The target is polyhydroxyalkanoic acid synthase, or possibly one domain of it.

Target sequence: MSSIDIRHDHSRTPAQARAAIEDAARKLTDRYGIASHWEGDTLRIARAGVDGAINLLPQQVQVTAELGFLLSAMQPMVESEIRRLLAEKLA

Starting nanobody, numbered sequentially along the chain: QVQLQESGGGLVQAGGSLRLSCAASGRTSGIIFMGWFRQAPGKEREFVAAVIVEDGYTYNADSVKGRFTISRDNAKNTVSLQMNSLKPEDTAVYYCAALRFDRAAGEFYGYWGQGTQVTVSS

The two are predicted to dock like this:
Amino acid sequence: MSSIDIRHDHSRTPAQARAAIEDAARKLTDRYGIASHWEGDTLRIARAGVDGAINLLPQQVQVTAELGFLLSAMQPMVESEIRRLLAEKLA
Amino acid sequence: QVQLQESGGGLVQAGGSLRLSCAASGRTSGIIFMGWFRQAPGKEREFVAAVIVEDGYTYNADSVKGRFTISRDNAKNTVSLQMNSLKPEDTAVYYCAALRFDRAAGEFYGYWGQGTQVTVSS
Repeated sequence: MSSIDIRHDHSRTPAQARAAIEDAARKLTDRYGIASHWEGDTLRIARAGVDGAINLLPQQVQVTAELGFLLSAMQPMVESEIRRLLAEKLA
Repeated sequence: QVQLQESGGGLVQAGGSLRLSCAASGRTSGIIFMGWFRQAPGKEREFVAAVIVEDGYTYNADSVKGRFTISRDNAKNTVSLQMNSLKPEDTAVYYCAALRFDRAAGEFYGYWGQGTQVTVSS
């Protein structure tokens, strides 16, 4: 088992940051069928095997995920893709 | 449910080139990325290169940047790794890997090939 915890600073307003994350979530749903839902300022990815969350913090977005044992070797690639998408959405 | 088959491994002299190929078959819809990992004797499996299916974006580990190029043929569900300027340190078993999200199951699945040996002699 492995865990991801990525923090990305930004200079956007809370509303702008939330909108960017909603856009990313919509693309994941459209492309792959990956569902998500908000719990306050946290966007949760709802499925078995991966427990992922995107937390909206002041001037920062935090992405956390727990990867099951079979996926743990892929963690460096998954982290790289998360960082790229955060940089694109919250530049 | 996804089968990954590597080919193209072998013995090559330092400074030489080799091209690996990996074909994906089975339930390939929902693949998020395909890529290559390697494992040298006595070491942990390490990331080499990957391509994101959605937009073709590629990643390379620092140790191979500038020397290895990953490419993907969407029509054939095939990824290739062009390895140039090979060094003895590149000697490893190279594994094809894929990450897939299954809409029906609502789960992420990781898949690994059997591996292909690359040996770089000095």

All structures and binding effects described here are model predictions, and none is an experimental finding.

The first mutant combined Tyr57Trp and Tyr59Phe in the binder's CDR2. Tyr57 lay against target Arg84, while Tyr59 packed on the target's helical Met77, Ser80 and Glu81 and hydrogen-bonded to Glu81, Arg84 and the Ser80 backbone. In the model, the pair left the binder far worse at binding than the starting design, the initial reference. No reliable pose emerged, so the contacts could not explain why two conservative changes fared so poorly together.

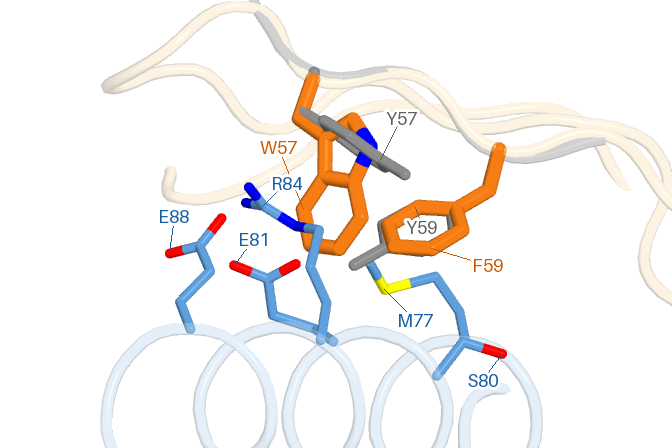
Tyr59Phe and Tyr57Trp laid onto the reference pose near target Met77, Ser80, Glu81 and Arg84, with old side chains gray, new ones orange and target residues blue. Only one of the repeated predictions is pictured each time, with dashes for its possible hydrogen bonds; only those that persist from model to model count as bonds in the text.

Tyr59Asp was tried with Ile31Met in CDR1 and Ala98Phe in CDR3, where the old residues grazed target Tyr32 and Met74, respectively. Predicted binding deteriorated sharply, and the binder could not be placed with confidence. Aspartate would remove a packing ring and bring negative charge near target Glu81, although either other mutation may have contributed.

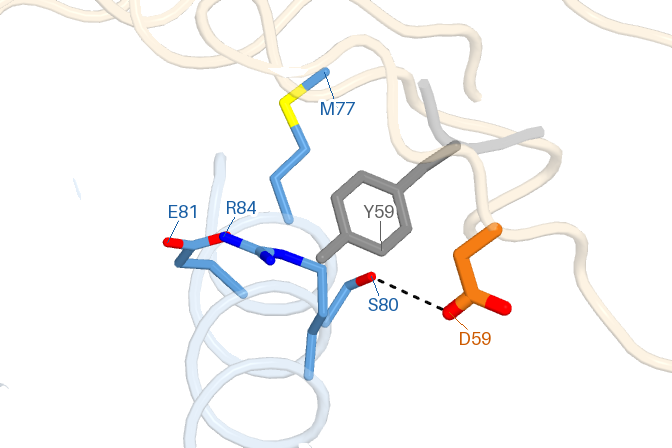
Tyr59Asp with target Met77, Ser80, Glu81 and Arg84.

Another mutant paired Tyr57Trp, beside target Arg84, with Ile52Val, which shortened a CDR2 residue resting on target Met77 and Glu81. The computed interaction was essentially unaffected, and the reference was kept. Trp57 still packed on Arg84, Val52 only brushed Glu81 and Arg84, and binder Phe33 lost target Met74. The full reach of isoleucine seemed dispensable here.

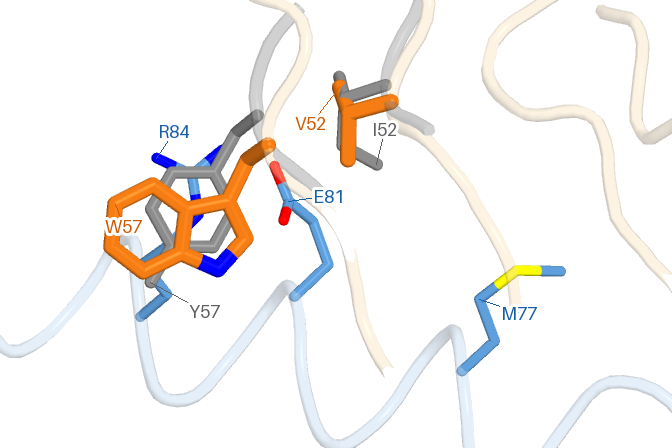
Ile52Val and Tyr57Trp with target Met77, Glu81 and Arg84.

Ile52Asp and Asp55Thr altered both that packing residue and CDR2's salt bridge to target Arg84. The pair was predicted to be strongly affinity-reducing and gave no dependable pose. Threonine cannot form a salt bridge, and a carboxylate would plausibly sit badly beside target Met77 and Glu81.

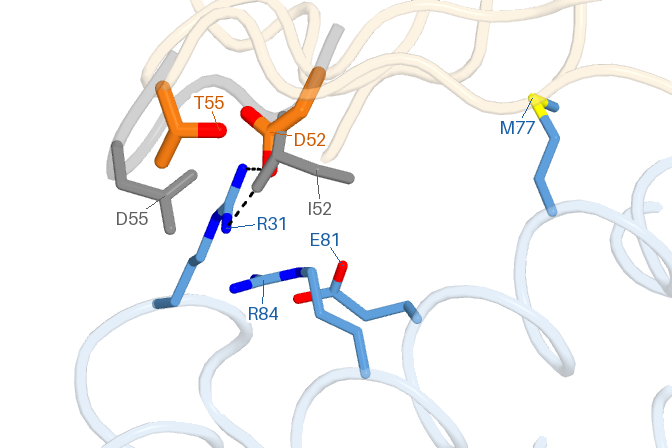
Ile52Asp and Asp55Thr with target Arg31, Met77, Glu81 and Arg84.

Phe101Lys and Phe108Val replaced aromatic rings in CDR3. Phe101 covered target Tyr32, the loop residues Gly33 and Ile34, and the strand residue Arg47; Phe108 touched Ile34, Arg47 and Val50. The mutations greatly hurt modelled binding, leaving the pose uncertain. Lost nonpolar surface and a positive charge near Arg47 were both possible causes.

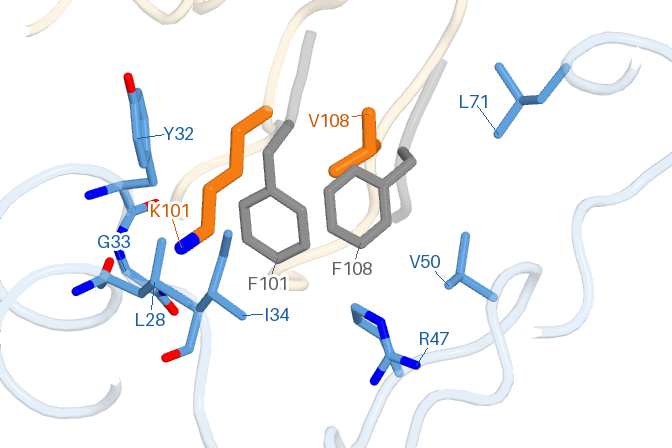
Phe101Lys and Phe108Val laid onto the reference pose near target Tyr32, Gly33, Ile34, Arg47 and Val50.

Glu54Tyr changed a CDR2 residue lying against target Arg31, while Tyr59Phe removed the hydroxyl from the ring beside target Ser80 and Glu81. The binder appeared far better at binding in the model, and this mutant became the reference. Tyr54 packed on Arg31, and Phe59 on target Met77, Ser80, Glu81 and Arg84, without the former hydrogen bonds. Binder Leu99 lost target Leu71. An aromatic face may suit Arg31, and the hydrogen bonds were apparently expendable in this setting, but neither mutation was tested alone.

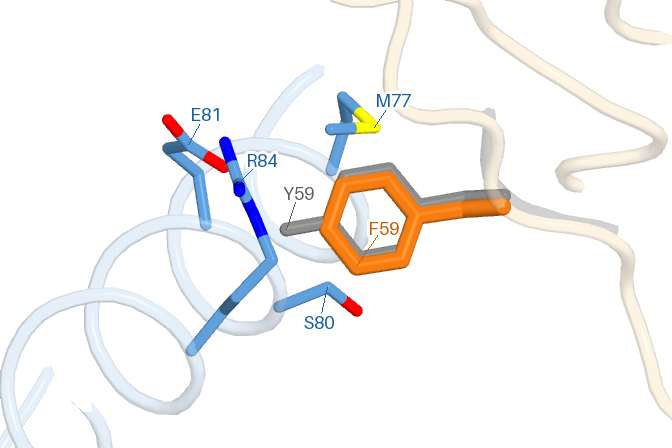
Tyr59Phe with target Met77, Ser80, Glu81 and Arg84.

Gly30Leu added bulk where CDR1 skimmed target Tyr32, and Phe101Leu removed the ring over target Gly33, Ile34 and Arg47. Computed binding fell steeply. Leu30 found no lasting partner, and Leu101 touched only Tyr32. Binder Phe37 and Leu99 gained contacts, but Phe33 and Ile52 lost some, suggesting a shifted fit in which leucine failed to cover the ring's patch.

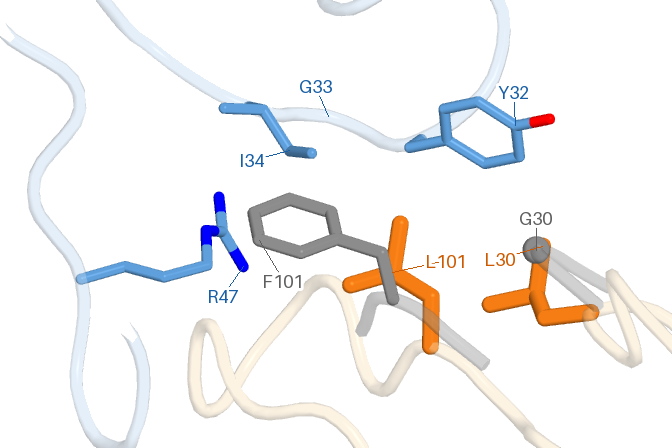
Phe101Leu and Gly30Leu with target Tyr32, Gly33, Ile34 and Arg47.

Tyr57Arg and Ala98Trp changed the binder's ring against target Arg84 and its small residue at the edge of target Met74. Interaction was predicted to be heavily disfavoured, with no credible pose. Arginine might repel Arg84, and tryptophan, like phenylalanine before it, might be too large for position 98.

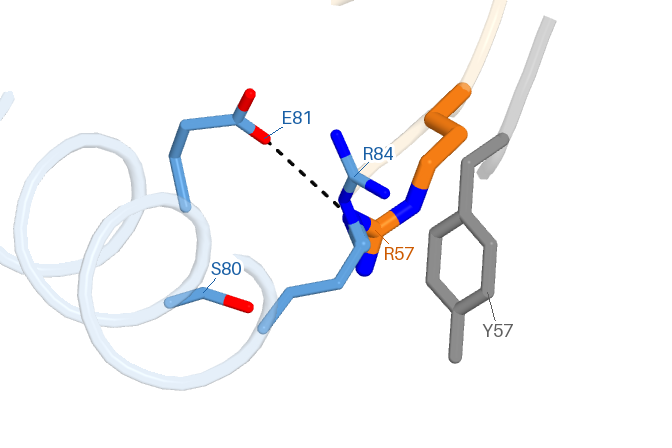
Tyr57Arg with target Ser80, Glu81 and Arg84.

Phe33Leu altered a CDR1 ring on target Met74 and Met77, and Gly106Arg a CDR3 residue whose backbone hydrogen-bonded to target Arg47. The model classed the pair as markedly affinity-reducing. Leu33 kept only Met77, and the Arg106 backbone bonded instead to that of target Ala48. Binder Phe37 gained packing, but Ile52 and Phe59 lost Met77, and Phe101 lost Arg47. Reduced methionine coverage and a like charge near Arg47 may both have mattered.

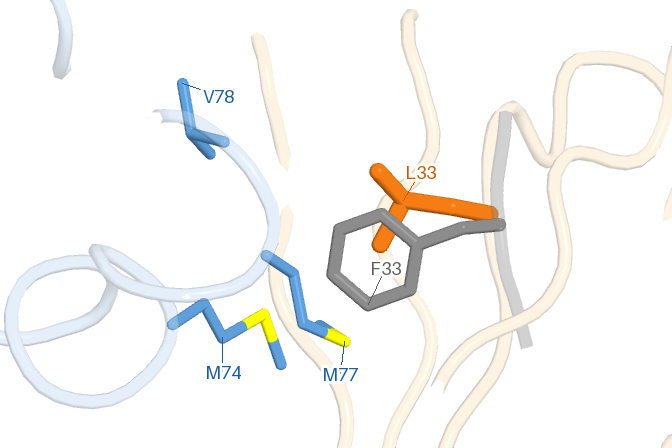
Phe33Leu with target Met74, Met77 and Val78.

Ile32Leu, Ile52Met and Tyr54Gly changed binder residues resting, respectively, on target Tyr32, on Met77 and Glu81, and on Arg31. Together they badly hurt predicted binding, and no convincing complex formed. Glycine gave up the ring against Arg31, and the other replacements lacked isoleucine's β-branch, so poorer shape matching was a reasonable inference.

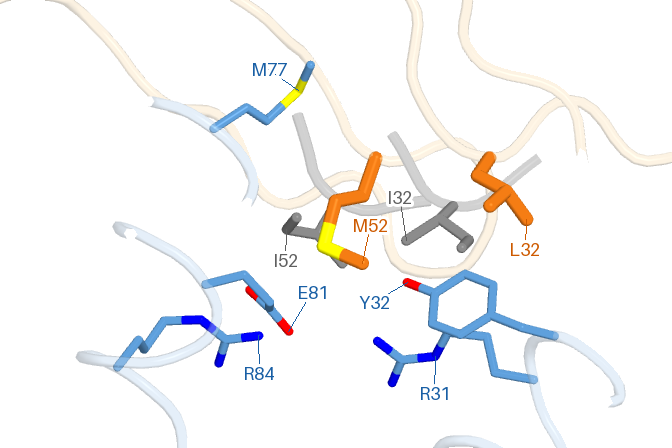
Ile52Met and Ile32Leu with target Arg31, Tyr32, Met77, Glu81 and Arg84.

Tyr57Asp was combined with Leu99Met, affecting the binder's contact with target Arg84 and a CDR3 contact with target Met74. The modelled binder was left much worse at binding, without a trustworthy pose. Aspartate would complement Arg84 in charge, but losing the broad ring, or loosening the fit at position 99, may have outweighed that.

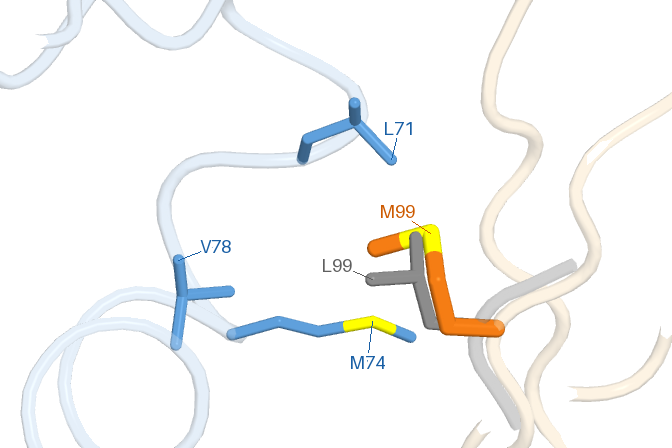
Leu99Met laid onto the reference pose near target Leu71, Met74 and Val78.

Ile52His and Arg103His placed imidazoles where the binder met target Met77 and Glu81 and, through CDR3, target Gly33. Expected binding deteriorated severely, and the pose was unresolved. A polar ring may fit position 52 poorly, though the effect at 103 could not be separated.

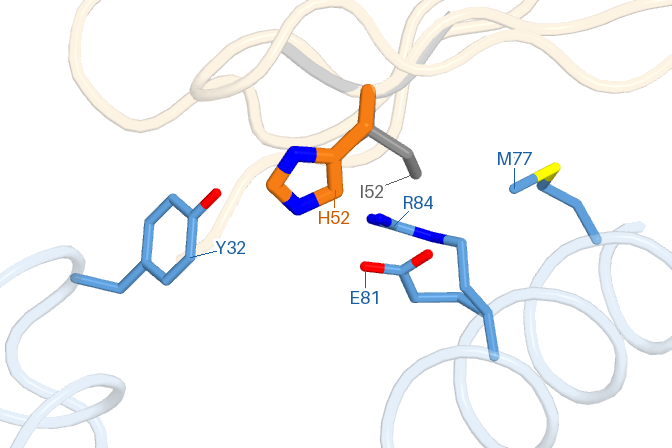
Ile52His laid onto the reference pose near target Tyr32, Met77, Glu81 and Arg84.

Ile52Val, beside target Met77 and Glu81, returned with Gly110Val, at a CDR3 position that scarcely reached target Leu71 and Met74. The predicted interaction was favoured, and this mutant became the reference. Val110 packed on both of those helical residues, while Val52 only grazed Glu81 and Arg84. Binder Phe33 exchanged target Met74 for Val78 and Glu81, Phe37 gained target Ala73, and Phe59 lost Arg84. Filling the nonpolar gap at 110 was a likely benefit, although it was not isolated.

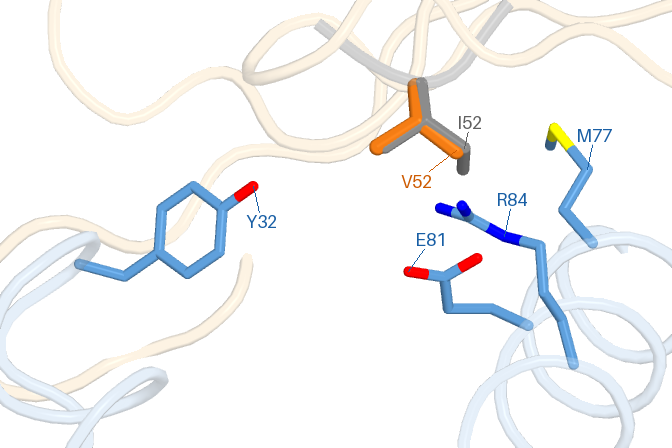
Ile52Val with target Tyr32, Met77, Glu81 and Arg84.

Val52Pro and Phe59Ile altered CDR2's light touch on target Glu81 and Arg84 and its ring on target Ser80. With them came Phe108Trp, enlarging the ring against target Ile34, Arg47, Val50 and Leu71. The combination was computed to be strongly affinity-reducing and yielded no secure pose. Proline could distort CDR2, isoleucine lacks a flat face, and tryptophan could crowd its site.

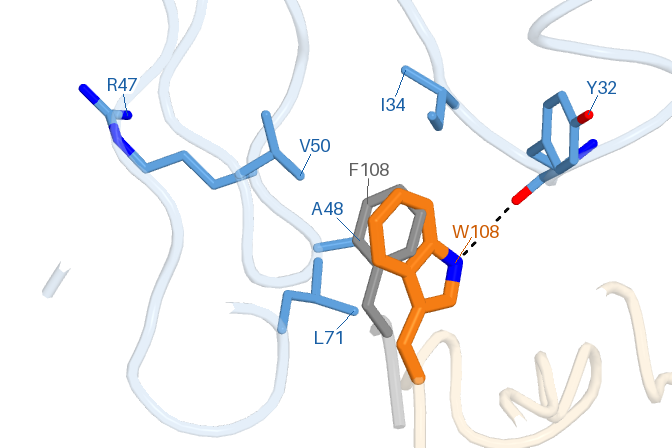
Phe108Trp with target Ile34, Arg47, Val50 and Leu71.

Ile32Tyr, Tyr57Asp and Val110Pro replaced binder residues packed, respectively, on target Tyr32, on Arg84, and on Leu71 and Met74. They hurt modelled binding considerably. Yet the binder's new Tyr32 added target Leu28 and a hydrogen bond to Glu81, Asp57 formed a salt bridge with Arg84, and Pro110 added Leu70. Binder Asp55 now lay near target Glu88, a possible repulsion, but the contacts otherwise did little to explain the loss.

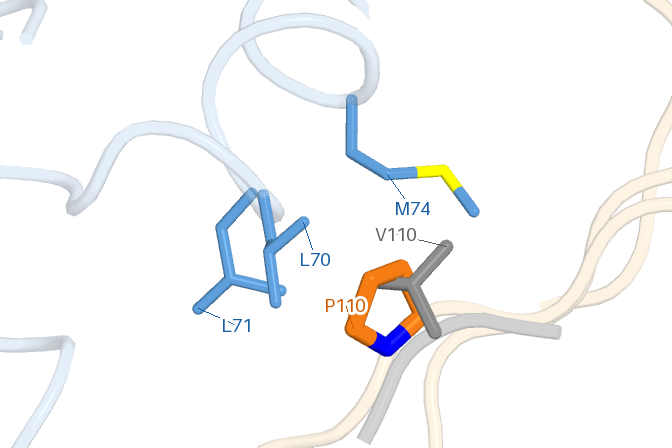
Val110Pro with target Leu70, Leu71 and Met74.

Ala50Tyr enlarged a CDR2 residue on target Met77, and Leu99Val shortened one in CDR3 on target Met74. In the model, the binder came out far worse at binding. Tyr50 packed on Met77 and hydrogen-bonded to target Ser80 and Glu81, Val99 retained Met74, and binder Phe33 lost target Val78. Crowding at position 50 was conceivable, but the contacts offered no clear cause.

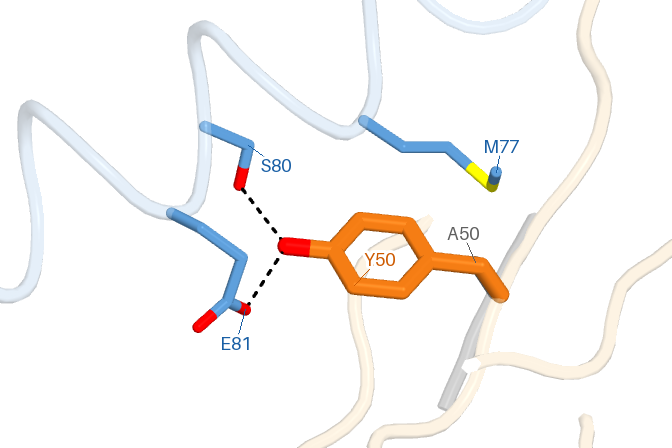
Ala50Tyr with target Met77, Ser80 and Glu81.

Phe33Arg replaced the binder's ring on target Met77, Val78 and Glu81, while Asp55Glu lengthened the acid paired with target Arg84. Predicted binding dropped sharply, and no pose was well supported. Burying a charge against methionine and valine was probably costly, and the longer acid may have disturbed the salt bridge.

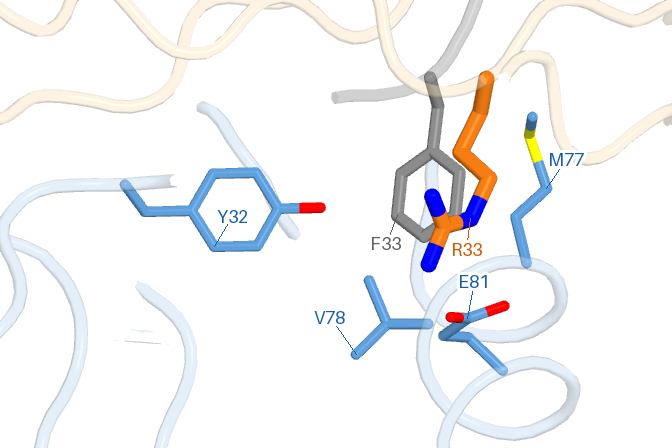
Phe33Arg with target Tyr32, Met77, Val78 and Glu81.

Tyr57Trp, against target Arg84, was joined by Gly106Glu and Tyr109His in CDR3. Gly106 had a backbone hydrogen bond to target Arg47, and Tyr109 had no persistent contact. The computed interaction was favoured, making this mutant the reference. Glu106 formed a salt bridge with Arg47, Trp57 stayed on Arg84, and His109 brushed target Leu71. The charge pairing was an attractive explanation, consistent with the poor showing of the Arg106 mutant, though all three mutations shared the result.

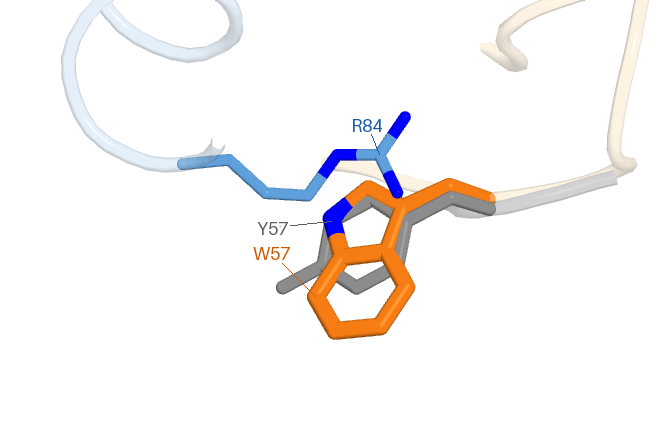
Tyr57Trp with target Arg84.

Phe101Met and Arg103Ser changed the CDR3 ring over target Gly33, Ile34 and Arg47 and its neighbour on Gly33. The prediction marked them as strongly affinity-reducing. Met101 lost Gly33, Ser103 hardly reached it, and the Glu106 salt bridge disappeared, although the backbone of binder Tyr54 gained a hydrogen bond to target Tyr32. The original side chains may have covered the loop while helping to position Glu106.

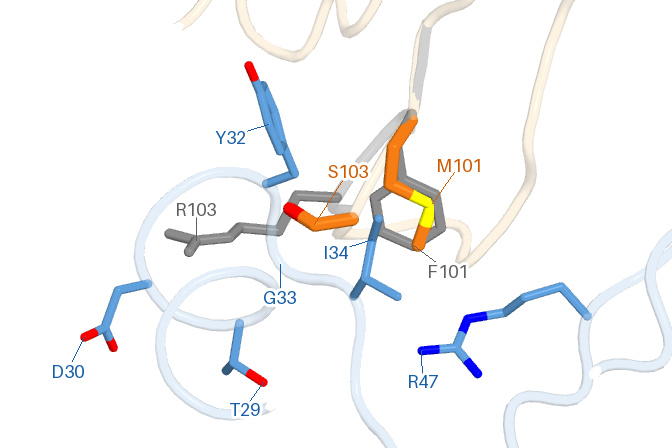
Phe101Met and Arg103Ser with target Tyr32, Gly33, Ile34 and Arg47.

The best design overall carried Ile52Val, Glu54Tyr, Tyr57Trp, Tyr59Phe, Gly106Glu, Tyr109His and Gly110Val. It was predicted to bind far better than the starting nanobody, with a confidently modelled interface.

Final sequence: QVQLQESGGGLVQAGGSLRLSCAASGRTSGIIFMGWFRQAPGKEREFVAAVVVYDGWTFNADSVKGRFTISRDNAKNTVSLQMNSLKPEDTAVYYCAALRFDRAAEEFHVYWGQGTQVTVSS

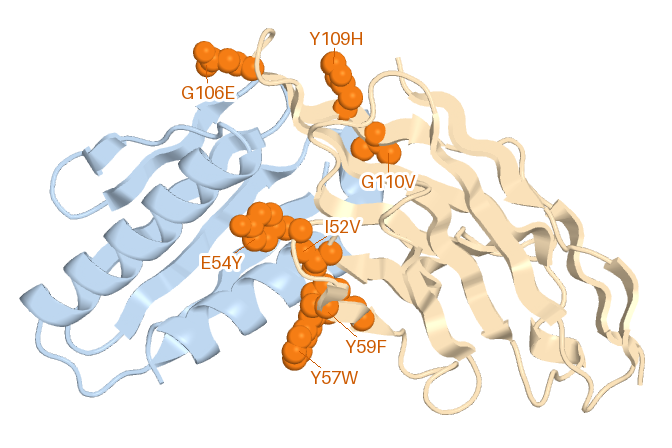
The final complex, with the target pale blue, the binder pale orange and side chains that differ from the start shown as orange spheres.

The predictions favour nonpolar coverage of the target's helical surface from Leu71 to Val78. The binder supplied it through Phe33, Ala50, Leu99 and Val110, with framework Phe37, Phe47 and Trp112, which were never varied. Phe101 and Phe108 covered the patch around target Ile34 and Arg47, and every mutant replacing either fared much worse. Binder Ile32 and Arg103 lay against target Tyr32 and Gly33. The target's arginines were best met by aromatic faces or well-placed acids: Tyr54 on Arg31, Trp57 and Asp55 on Arg84, and Glu106 on Arg47. A phenyl ring at binder position 59 and a compact β-branched residue at 52 suited the region around target Glu81.

The models argue against positive charges facing those arginines, charges at binder positions 33, 52 and 59, aspartate in place of the ring at 57, and large rings at 50 or 98. Extra hydrogen bonds did not guarantee better predicted binding. Since every mutation came with others, these preferences remain inferences that depend on context: Tyr57Trp and Tyr59Phe fared poorly together in the starting design, yet both belonged to the best one.